The target is a bacterial sulfurtransferase of the TusA family.

Target sequence: MKTLKMDIRGQVCPSSLLLVLREINRQHRDLIAGHLRMVILTDNRDATGTVPEAVRNMGVDAVVEKVGGYYRITTQQLKH

Starting nanobody, numbered sequentially along the chain: EVQLVESGGGLVQAGESLRLSCAASGSTSGIFMWGWYRQPPGKQREGVAAIVYNDLPIYAESVKGRFAISKANAKNTVYLQMNSLRPEDTAVYYCKVMRRGTEYWGQGTQVTVSS

Modelled complex:
């Protein structure tokens, strides 16, 4: 399994969030197949709702963690 | 294959409103994101508003409170209501969808706001 990390801390919204959504779309097949995990670092609380919603609707789960002054969003396979 | 048809652009005075429409046809099941982008004269294309599945919309800070994105799922159509228009909103507005790893763009519709 590969990991793709996107650090968008300090970047302007919504451009940064739209770039994350585009990458999720591009990685659609590999995310669903469990070949790829994505890790997103963000200052934007809106992303903590939007990114998990995006991946969960395609059958992939996400965990949101607050890490000091920012958020870390990690995709993971849904349970059986 | 998704085809997108935009409409509703035009010339208006500052402070007026416009409503853009984007109708999708073809293989529309599995559309992940509906969005509006714009390209101001001499500038790069920028995101304006988007809806991911049925979640809450996201907006550019410069349009929050003035623009509203909505969609009519039964019509496969997304709208952008643009209120309190300013000259700096002048741009070609593009509809975009993302579906199953691919993105599709409309041809764009011109919005011109005169002072």
């Amino acid at each position: 399994m590969k990991t793709l990390k996107m650090d968008i801390r300090g970047q302007v919204c919504p451009s940064s969030l739209l770039l994350v959504l585009r990458e999720i779309n591009r990685q659609h097949r590999d995310l669903i197949a469990g070949h790829l995990r994505m890790v997103i670092l963000t200052d934007n609380r809106d992303a903590t709702g939007t990114v998990p919603e995006a991946v969960r609707n395609m059958g992939v789960d996400a965990v949101v963690e607050k890490v000091g002054g920012y958020y870390r969003i990690t995709t993971q396979q849904l349970k059986h | 294959e998704v085809q997108l048809v935009e409409s509703g652009g035009g010339l208006v005075q500052a402070g007026e409103s416009l409503r853009l429409s984007c109708a999708a046809s073809g293989s529309t099941s599995g559309i992940f994101m509906w969005g509006w982008y714009r390209q101001p004269p001499g500038k790069q294309r920028e995101g304006v508003a988007a809806i991911v599945y049925n979640d809450l919309p996201i907006y550019a800070e410069s349009v929050k409170g003035r623009f509203a994105i909505s969609k009519a799922n039964a019509k496969n159509t997304v709208y952008l209501q643009m209120n309190s228009l300013r000259p700096e909103d002048t741009a070609v507005y593009y509809c975009k969808v993302m579906r199953r790893g691919t993105e599709y763009w409309g041809q764009g519709t011109q919005v011109t706001v005169s002072s």

All structures and binding effects described here are computed predictions, not measurements.

## Step 1

Is L56R + T102R predicted to make the starting nanobody a better or a worse binder?

Result: A better one. It becomes the template, the best design so far, on which new mutations are made. In CDR3, binder residue 102 keeps its backbone hydrogen bond to target N25, and neighboring G101 gains one to target H28. In CDR2, residue 56 has no stable contact before or after. Neither mutation can be credited alone.

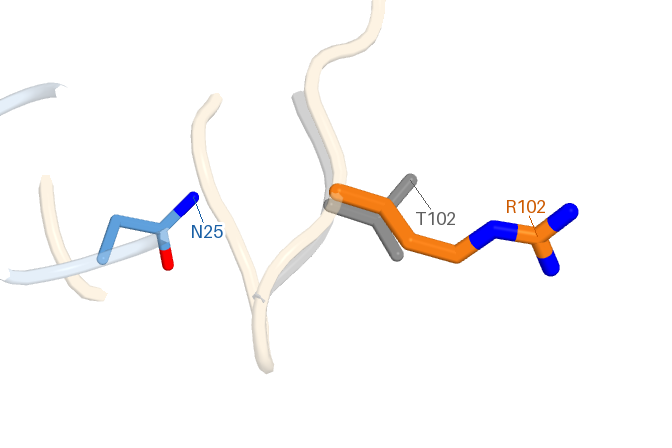
T102R beside target N25, with the old side chain in gray, the new one in orange and the target in blue. Throughout, dashed lines are the polar contacts of just the one model drawn; the text counts only contacts that most of the models share.

## Step 2

F32L + Y53F + R56L: keep or toss?

Result: Toss; predicted binding worsens. In CDR1, the binder's F32 lies against target L21, I24, N25, A54 and M58, and leucine loses I24 and M58. In CDR2, F53 adds contact with target E53, while L56 only grazes target T50. The smaller hydrophobic footprint at 32 is a plausible cause, though it is not isolated.

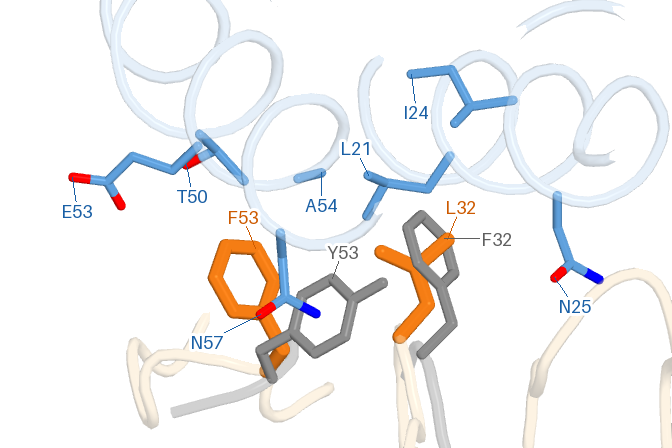
F32L and Y53F among target L21, I24, N25, E53, A54 and N57.

## Step 3

Does N54S raise, lower or preserve binding?

Result: It preserves predicted binding, and the template is unchanged. Neither asparagine nor serine at this CDR2 position engages the target steadily, which may explain the tolerance. New contacts elsewhere, from binder M33 to target L18 and L21 and from binder R56 to target G49, bring no clear benefit.

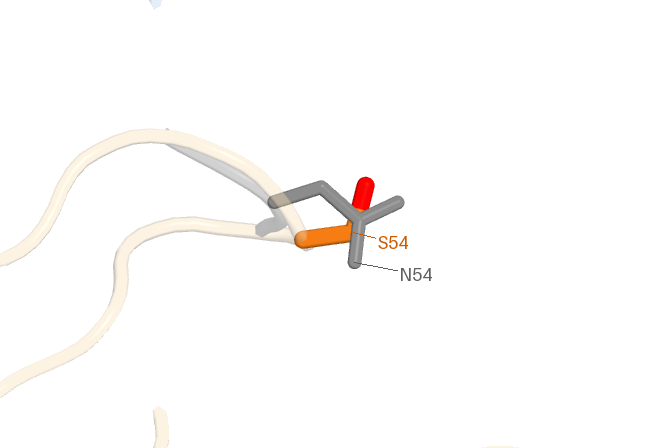
N54S, with no target residue near enough to be drawn.

## Step 4

Would R100P give a better or a worse binder?

Result: A worse one, as modelled, so it is set aside. In CDR3, proline rests against target H28, which arginine only brushes, and binder R99 gains a backbone hydrogen bond to target N25. However, binder F32 loses target L21, I24 and A54. In this template, the rigid proline may shift the fit at the expense of hydrophobic contact.

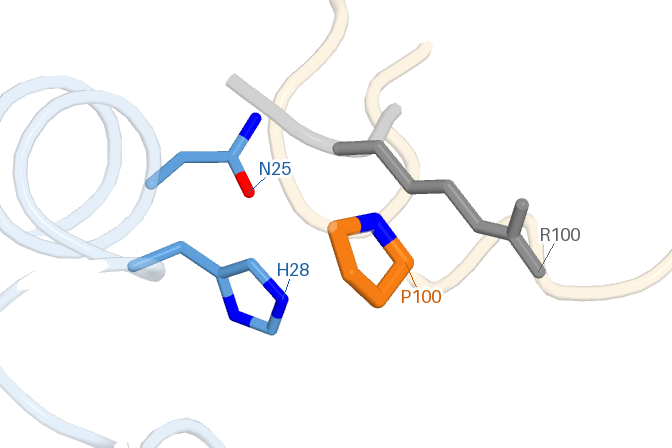
R100P near target N25 and H28.

## Step 5

D55H: keep or toss, as far as binding goes?

Result: Either; predicted binding is about the same, and the template stays. The CDR2 aspartate touches target E53, whereas histidine contacts target G49, T50 and E53 and hydrogen-bonds to the latter two. Losses may offset this, since binder F32 leaves target L21 and I24, and binder G101 loses its bond to target H28.

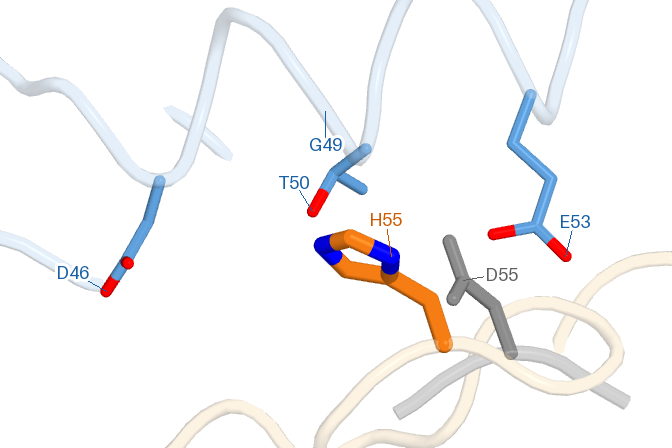
D55H with target D46, G49, T50 and E53.

## Step 6

Does V52M + N54S + R100P raise, lower or preserve binding?

Result: It raises predicted binding, and all three mutations enter the template. In CDR2, the longer M52 gives up target L21 for T50 and E53 while retaining A54. Binder S54 now hydrogen-bonds to target E53 through backbone and side chain, and binder P100 meets target H28 and M58. Alone, N54S is neutral and R100P harmful, so the gain seems to require M52, by itself or in cooperation with them.

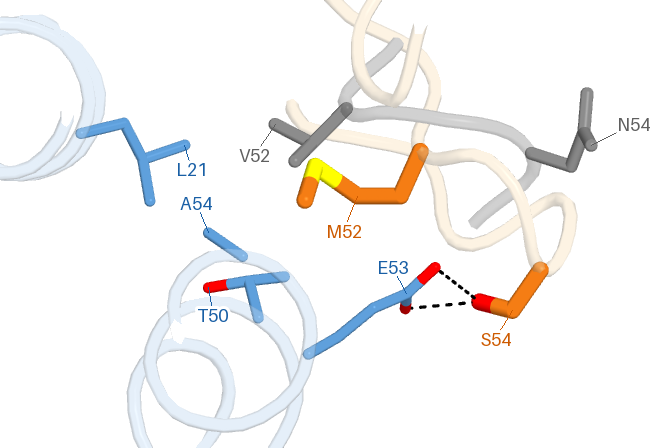
V52M and N54S facing target L21, T50, E53 and A54.

## Step 7

Does R56K + R102A make the binder better or worse?

Result: Neither; predicted binding stays comparable, and the template keeps both arginines. Binder R56 by now lies along target G49 and T50 and forms a salt bridge with target E53, while lysine merely skims G49. Binder A102 retains the backbone bond to target N25. The bridge thus appears dispensable, although a new contact between binder M52 and target L21 may compensate.

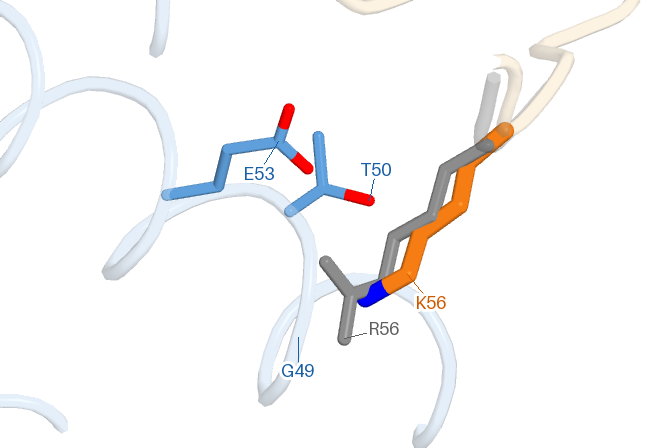
R56K beside target G49, T50 and E53.

## Step 8

M33F: keep or toss?

Result: Keep; predicted binding improves, and F33 joins the template. Methionine at this CDR1 position hardly reaches target L18 and L21, whereas phenylalanine settles against both. Its broad, rigid ring probably covers this hydrophobic face of the helix better than a flexible chain does.

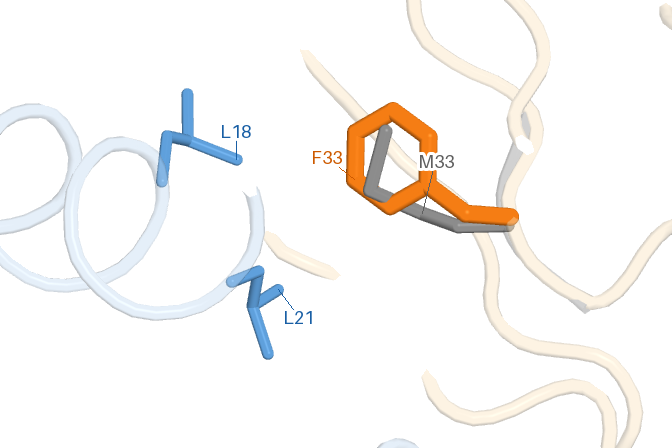
M33F next to target L18 and L21.

## Step 9

Does I58V raise, lower or preserve binding?

Result: It lowers predicted binding sharply, so I58 stays. This CDR2 isoleucine sits against target L17 and L18, but valine, one carbon smaller, only grazes L17. Binder R56 also loses target G49, T50 and E53. Because step 7 tolerates similar losses at 56, the poorly covered leucines are the likelier cause.

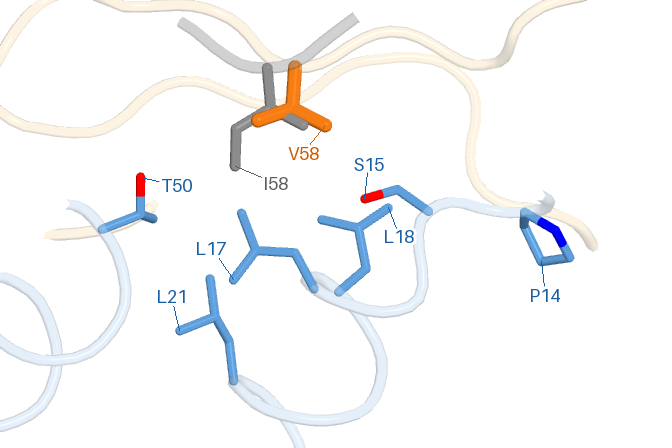
I58V among target P14, L17, L18, L21 and T50.

## Step 10

Does R102A on its own give a better or a worse binder?

Result: Neither; it is predicted to be comparable, and R102 remains. The hydrogen bond to target N25 comes from the binder's backbone, so alanine makes it too. The arginine side chain seems to add little here.

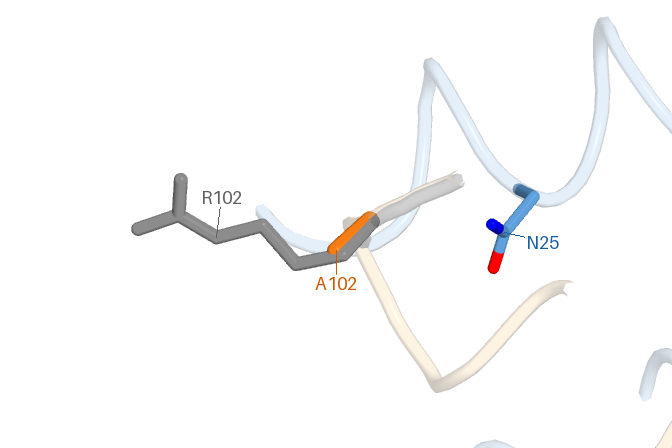
R102A beside target N25.

## Step 11

S54E: should it be kept or tossed?

Result: Tossed; predicted binding is far worse. Binder S54 hydrogen-bonds to target E53, and glutamate would bring a longer, negatively charged side chain beside that acid. Repulsion or crowding is a reasonable guess, but the variant cannot be placed reliably on the target, so its contacts are unknown.

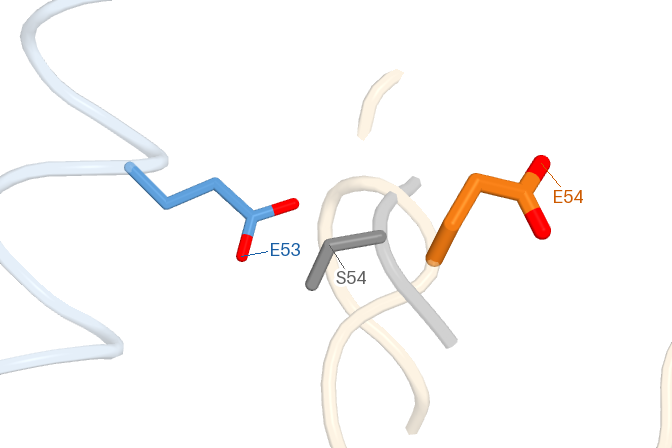
S54E near target E53, with the variant overlaid on the template's pose.

## Step 12

Does Y53A raise, lower or preserve binding?

Result: It raises predicted binding, and A53 enters the template. This CDR2 position bonds to target E53 through its backbone, which needs no ring. Elsewhere, binder M98 gains contact with target R22, and binder M52 loses target A54. Removing bulk may let the loops settle, but the contacts do not clearly explain the gain.

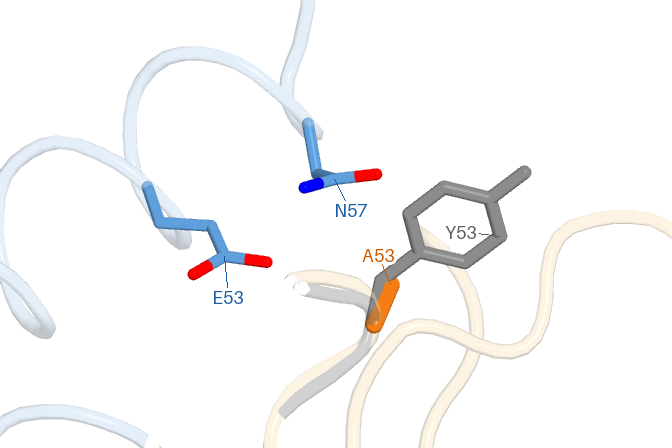
Y53A with target E53 and N57.

## Step 13

Would F32S + Y59M make the binder better or worse?

Result: Far worse in the prediction, and the template stands. Binder F32 spans target N25, A54, N57 and M58, while the small, polar serine scarcely reaches N57. Binder residue 59, in CDR2, stays marginal near target P14. Losing the ring at 32 probably matters more, although the two mutations are not separated.

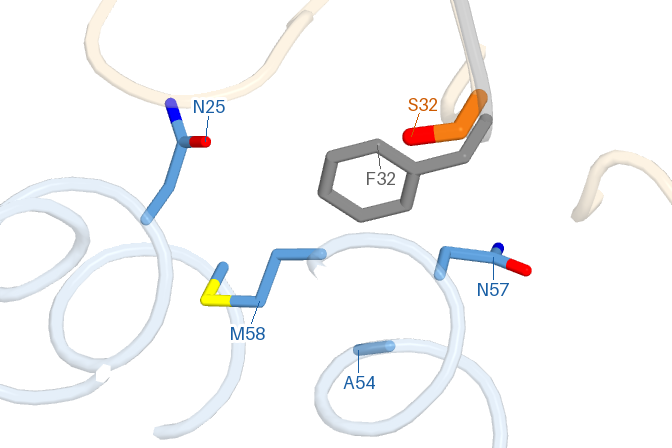
F32S facing target N25, A54, N57 and M58.

## Step 14

F32M: keep or toss?

Result: Toss; predicted binding worsens greatly. Methionine still reaches target N25, N57 and M58 but misses A54. Binder I58 also loses target T50, and binder M98 loses target R22. Hydrophobicity alone appears insufficient at 32, where the flat ring may help seat the surrounding interface.

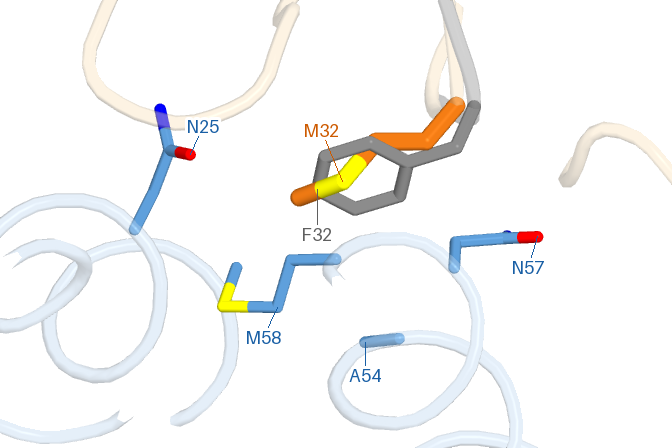
F32M facing target N25, A54, N57 and M58.

## Step 15

Does K96G raise, lower or preserve binding?

Result: It lowers predicted binding steeply, so K96 stays. This CDR3 lysine lies near the positive target R22, so removing it might look helpful. Yet glycine makes no stable contact, binder F32 loses target N25, and binder A53 loses its bond to target E53. The lysine may support a loop shape that flexible glycine cannot hold.

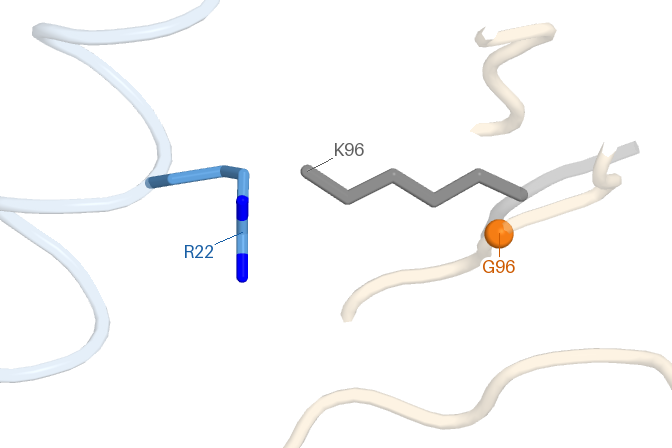
K96G near target R22.

## Step 16

Does M98V + G101Y give a better or a worse binder?

Result: A much worse one, as computed, and neither mutation is kept. In CDR3, M98 lies along target L21, R22 and N25, whereas the shorter valine makes only glancing contacts. Binder Y101 touches target H28 but lacks glycine's backbone bond to target N25. Binder F33 and I58 also lose target L18 and L17, respectively. Either mutation could be responsible.

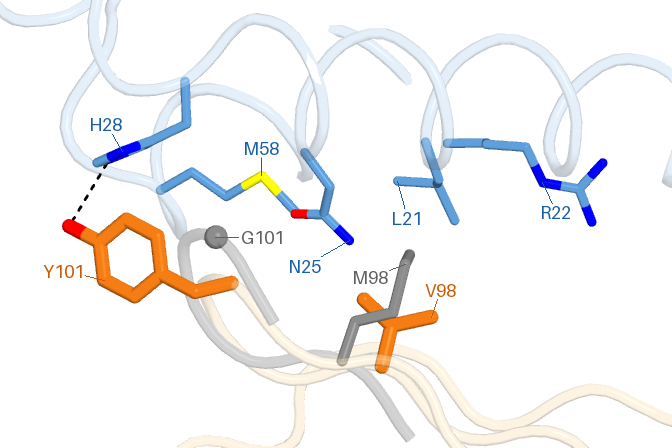
M98V and G101Y among target L21, R22, N25, H28 and M58.

## Step 17

S54N + G101L: keep or toss, as far as binding goes?

Result: Toss; predicted binding falls a long way. Locally, binder N54 keeps the hydrogen bonds to target E53, and binder L101 keeps the bond to target N25 while adding contact with H28. However, binder I58 loses target L18 and T50, and binder R56 loses its salt bridge. Extra bulk at either site may displace CDR2.

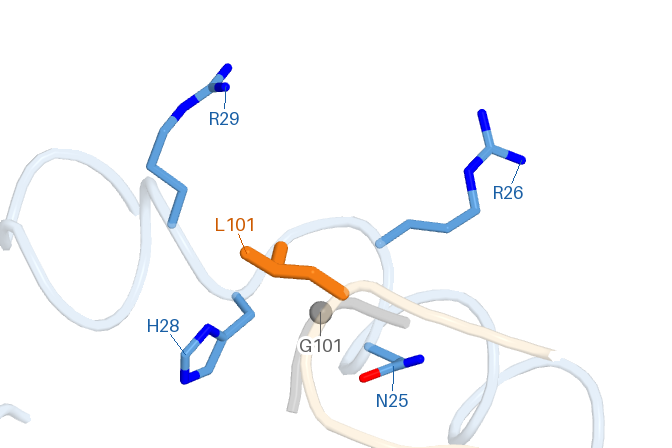
G101L with target N25, R26, H28 and R29.

## Step 18

Does A50P raise, lower or preserve binding?

Result: It lowers predicted binding greatly, and A50 remains. Proline makes fuller contact with target L18 than alanine does, but binder R56 loses target G49, T50 and E53. Since proline restricts the backbone and lacks an amide hydrogen, it may distort the start of CDR2, a cost that contacts alone would not reveal.

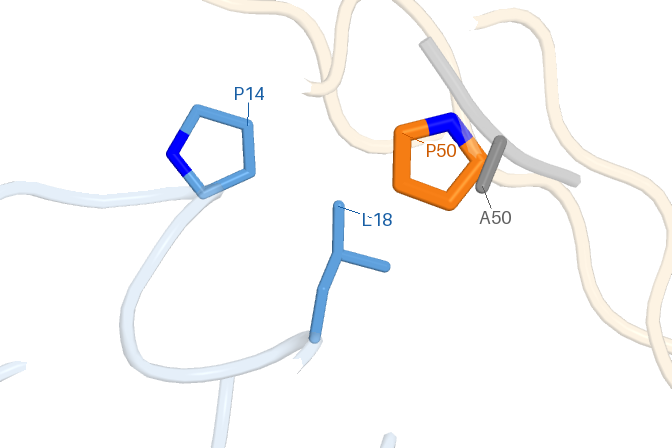
A50P beside target P14 and L18.

## Step 19

Would A53S + S54D make the binder better or worse?

Result: Worse by prediction, so the template is unchanged. Binder S53 hydrogen-bonds to target E53 and N57, but binder D54 puts a negative charge beside target E53. Binder R56 loses its salt bridge, and binder M98 loses target R22. Repulsion would agree with step 11, though the aspartate is not tested alone.

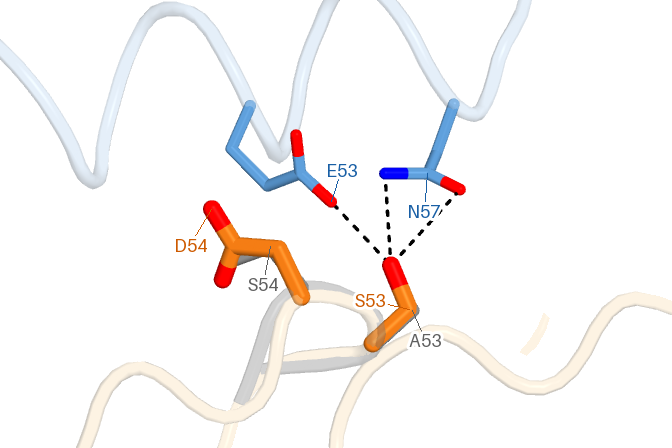
A53S and S54D near target E53 and N57.

## What the predictions favor

The best design carries M33F + V52M + Y53A + N54S + L56R + R100P + T102R. It is predicted to bind far better than the starting nanobody, and its interface is modelled with confidence.

Final sequence: EVQLVESGGGLVQAGESLRLSCAASGSTSGIFFWGWYRQPPGKQREGVAAIMASDRPIYAESVKGRFAISKANAKNTVYLQMNSLRPEDTAVYYCKVMRPGREYWGQGTQVTVSS

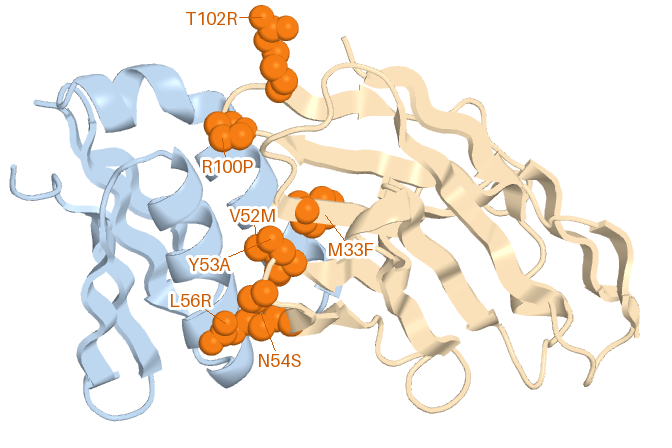
The final complex, with the target in pale blue, the binder in pale orange and the side chains that differ from the start as orange spheres.

The predictions favor well-fitted hydrophobic side chains across the target's helices. Binder F33 and I58, helped by framework Y37, cover the patch formed by target L17, L18 and L21. Binder F32 lays an aromatic ring across target N25, A54, N57 and M58. The binder's long methionines complete the surface, with M52 at target T50 and E53, and M98 at target L21, R22 and N25.

The polar contacts center on target E53 and N25. Near E53, the favored binder residues are small and uncharged, with alanine at 53 and serine at 54. Target N25 is held by the CDR3 backbone at 99, 101 and 102, while binder E103 forms a salt bridge with target R22. The binder tolerates lysine at 56 and alanine at 102.

The predictions argue against replacing the binder's ring at 32, shortening I58, placing an acid at 54, or introducing proline at 50 or glycine at 96. A shorter residue at 98 and bulk at 101 also look unfavorable, although that evidence comes only from combined mutations.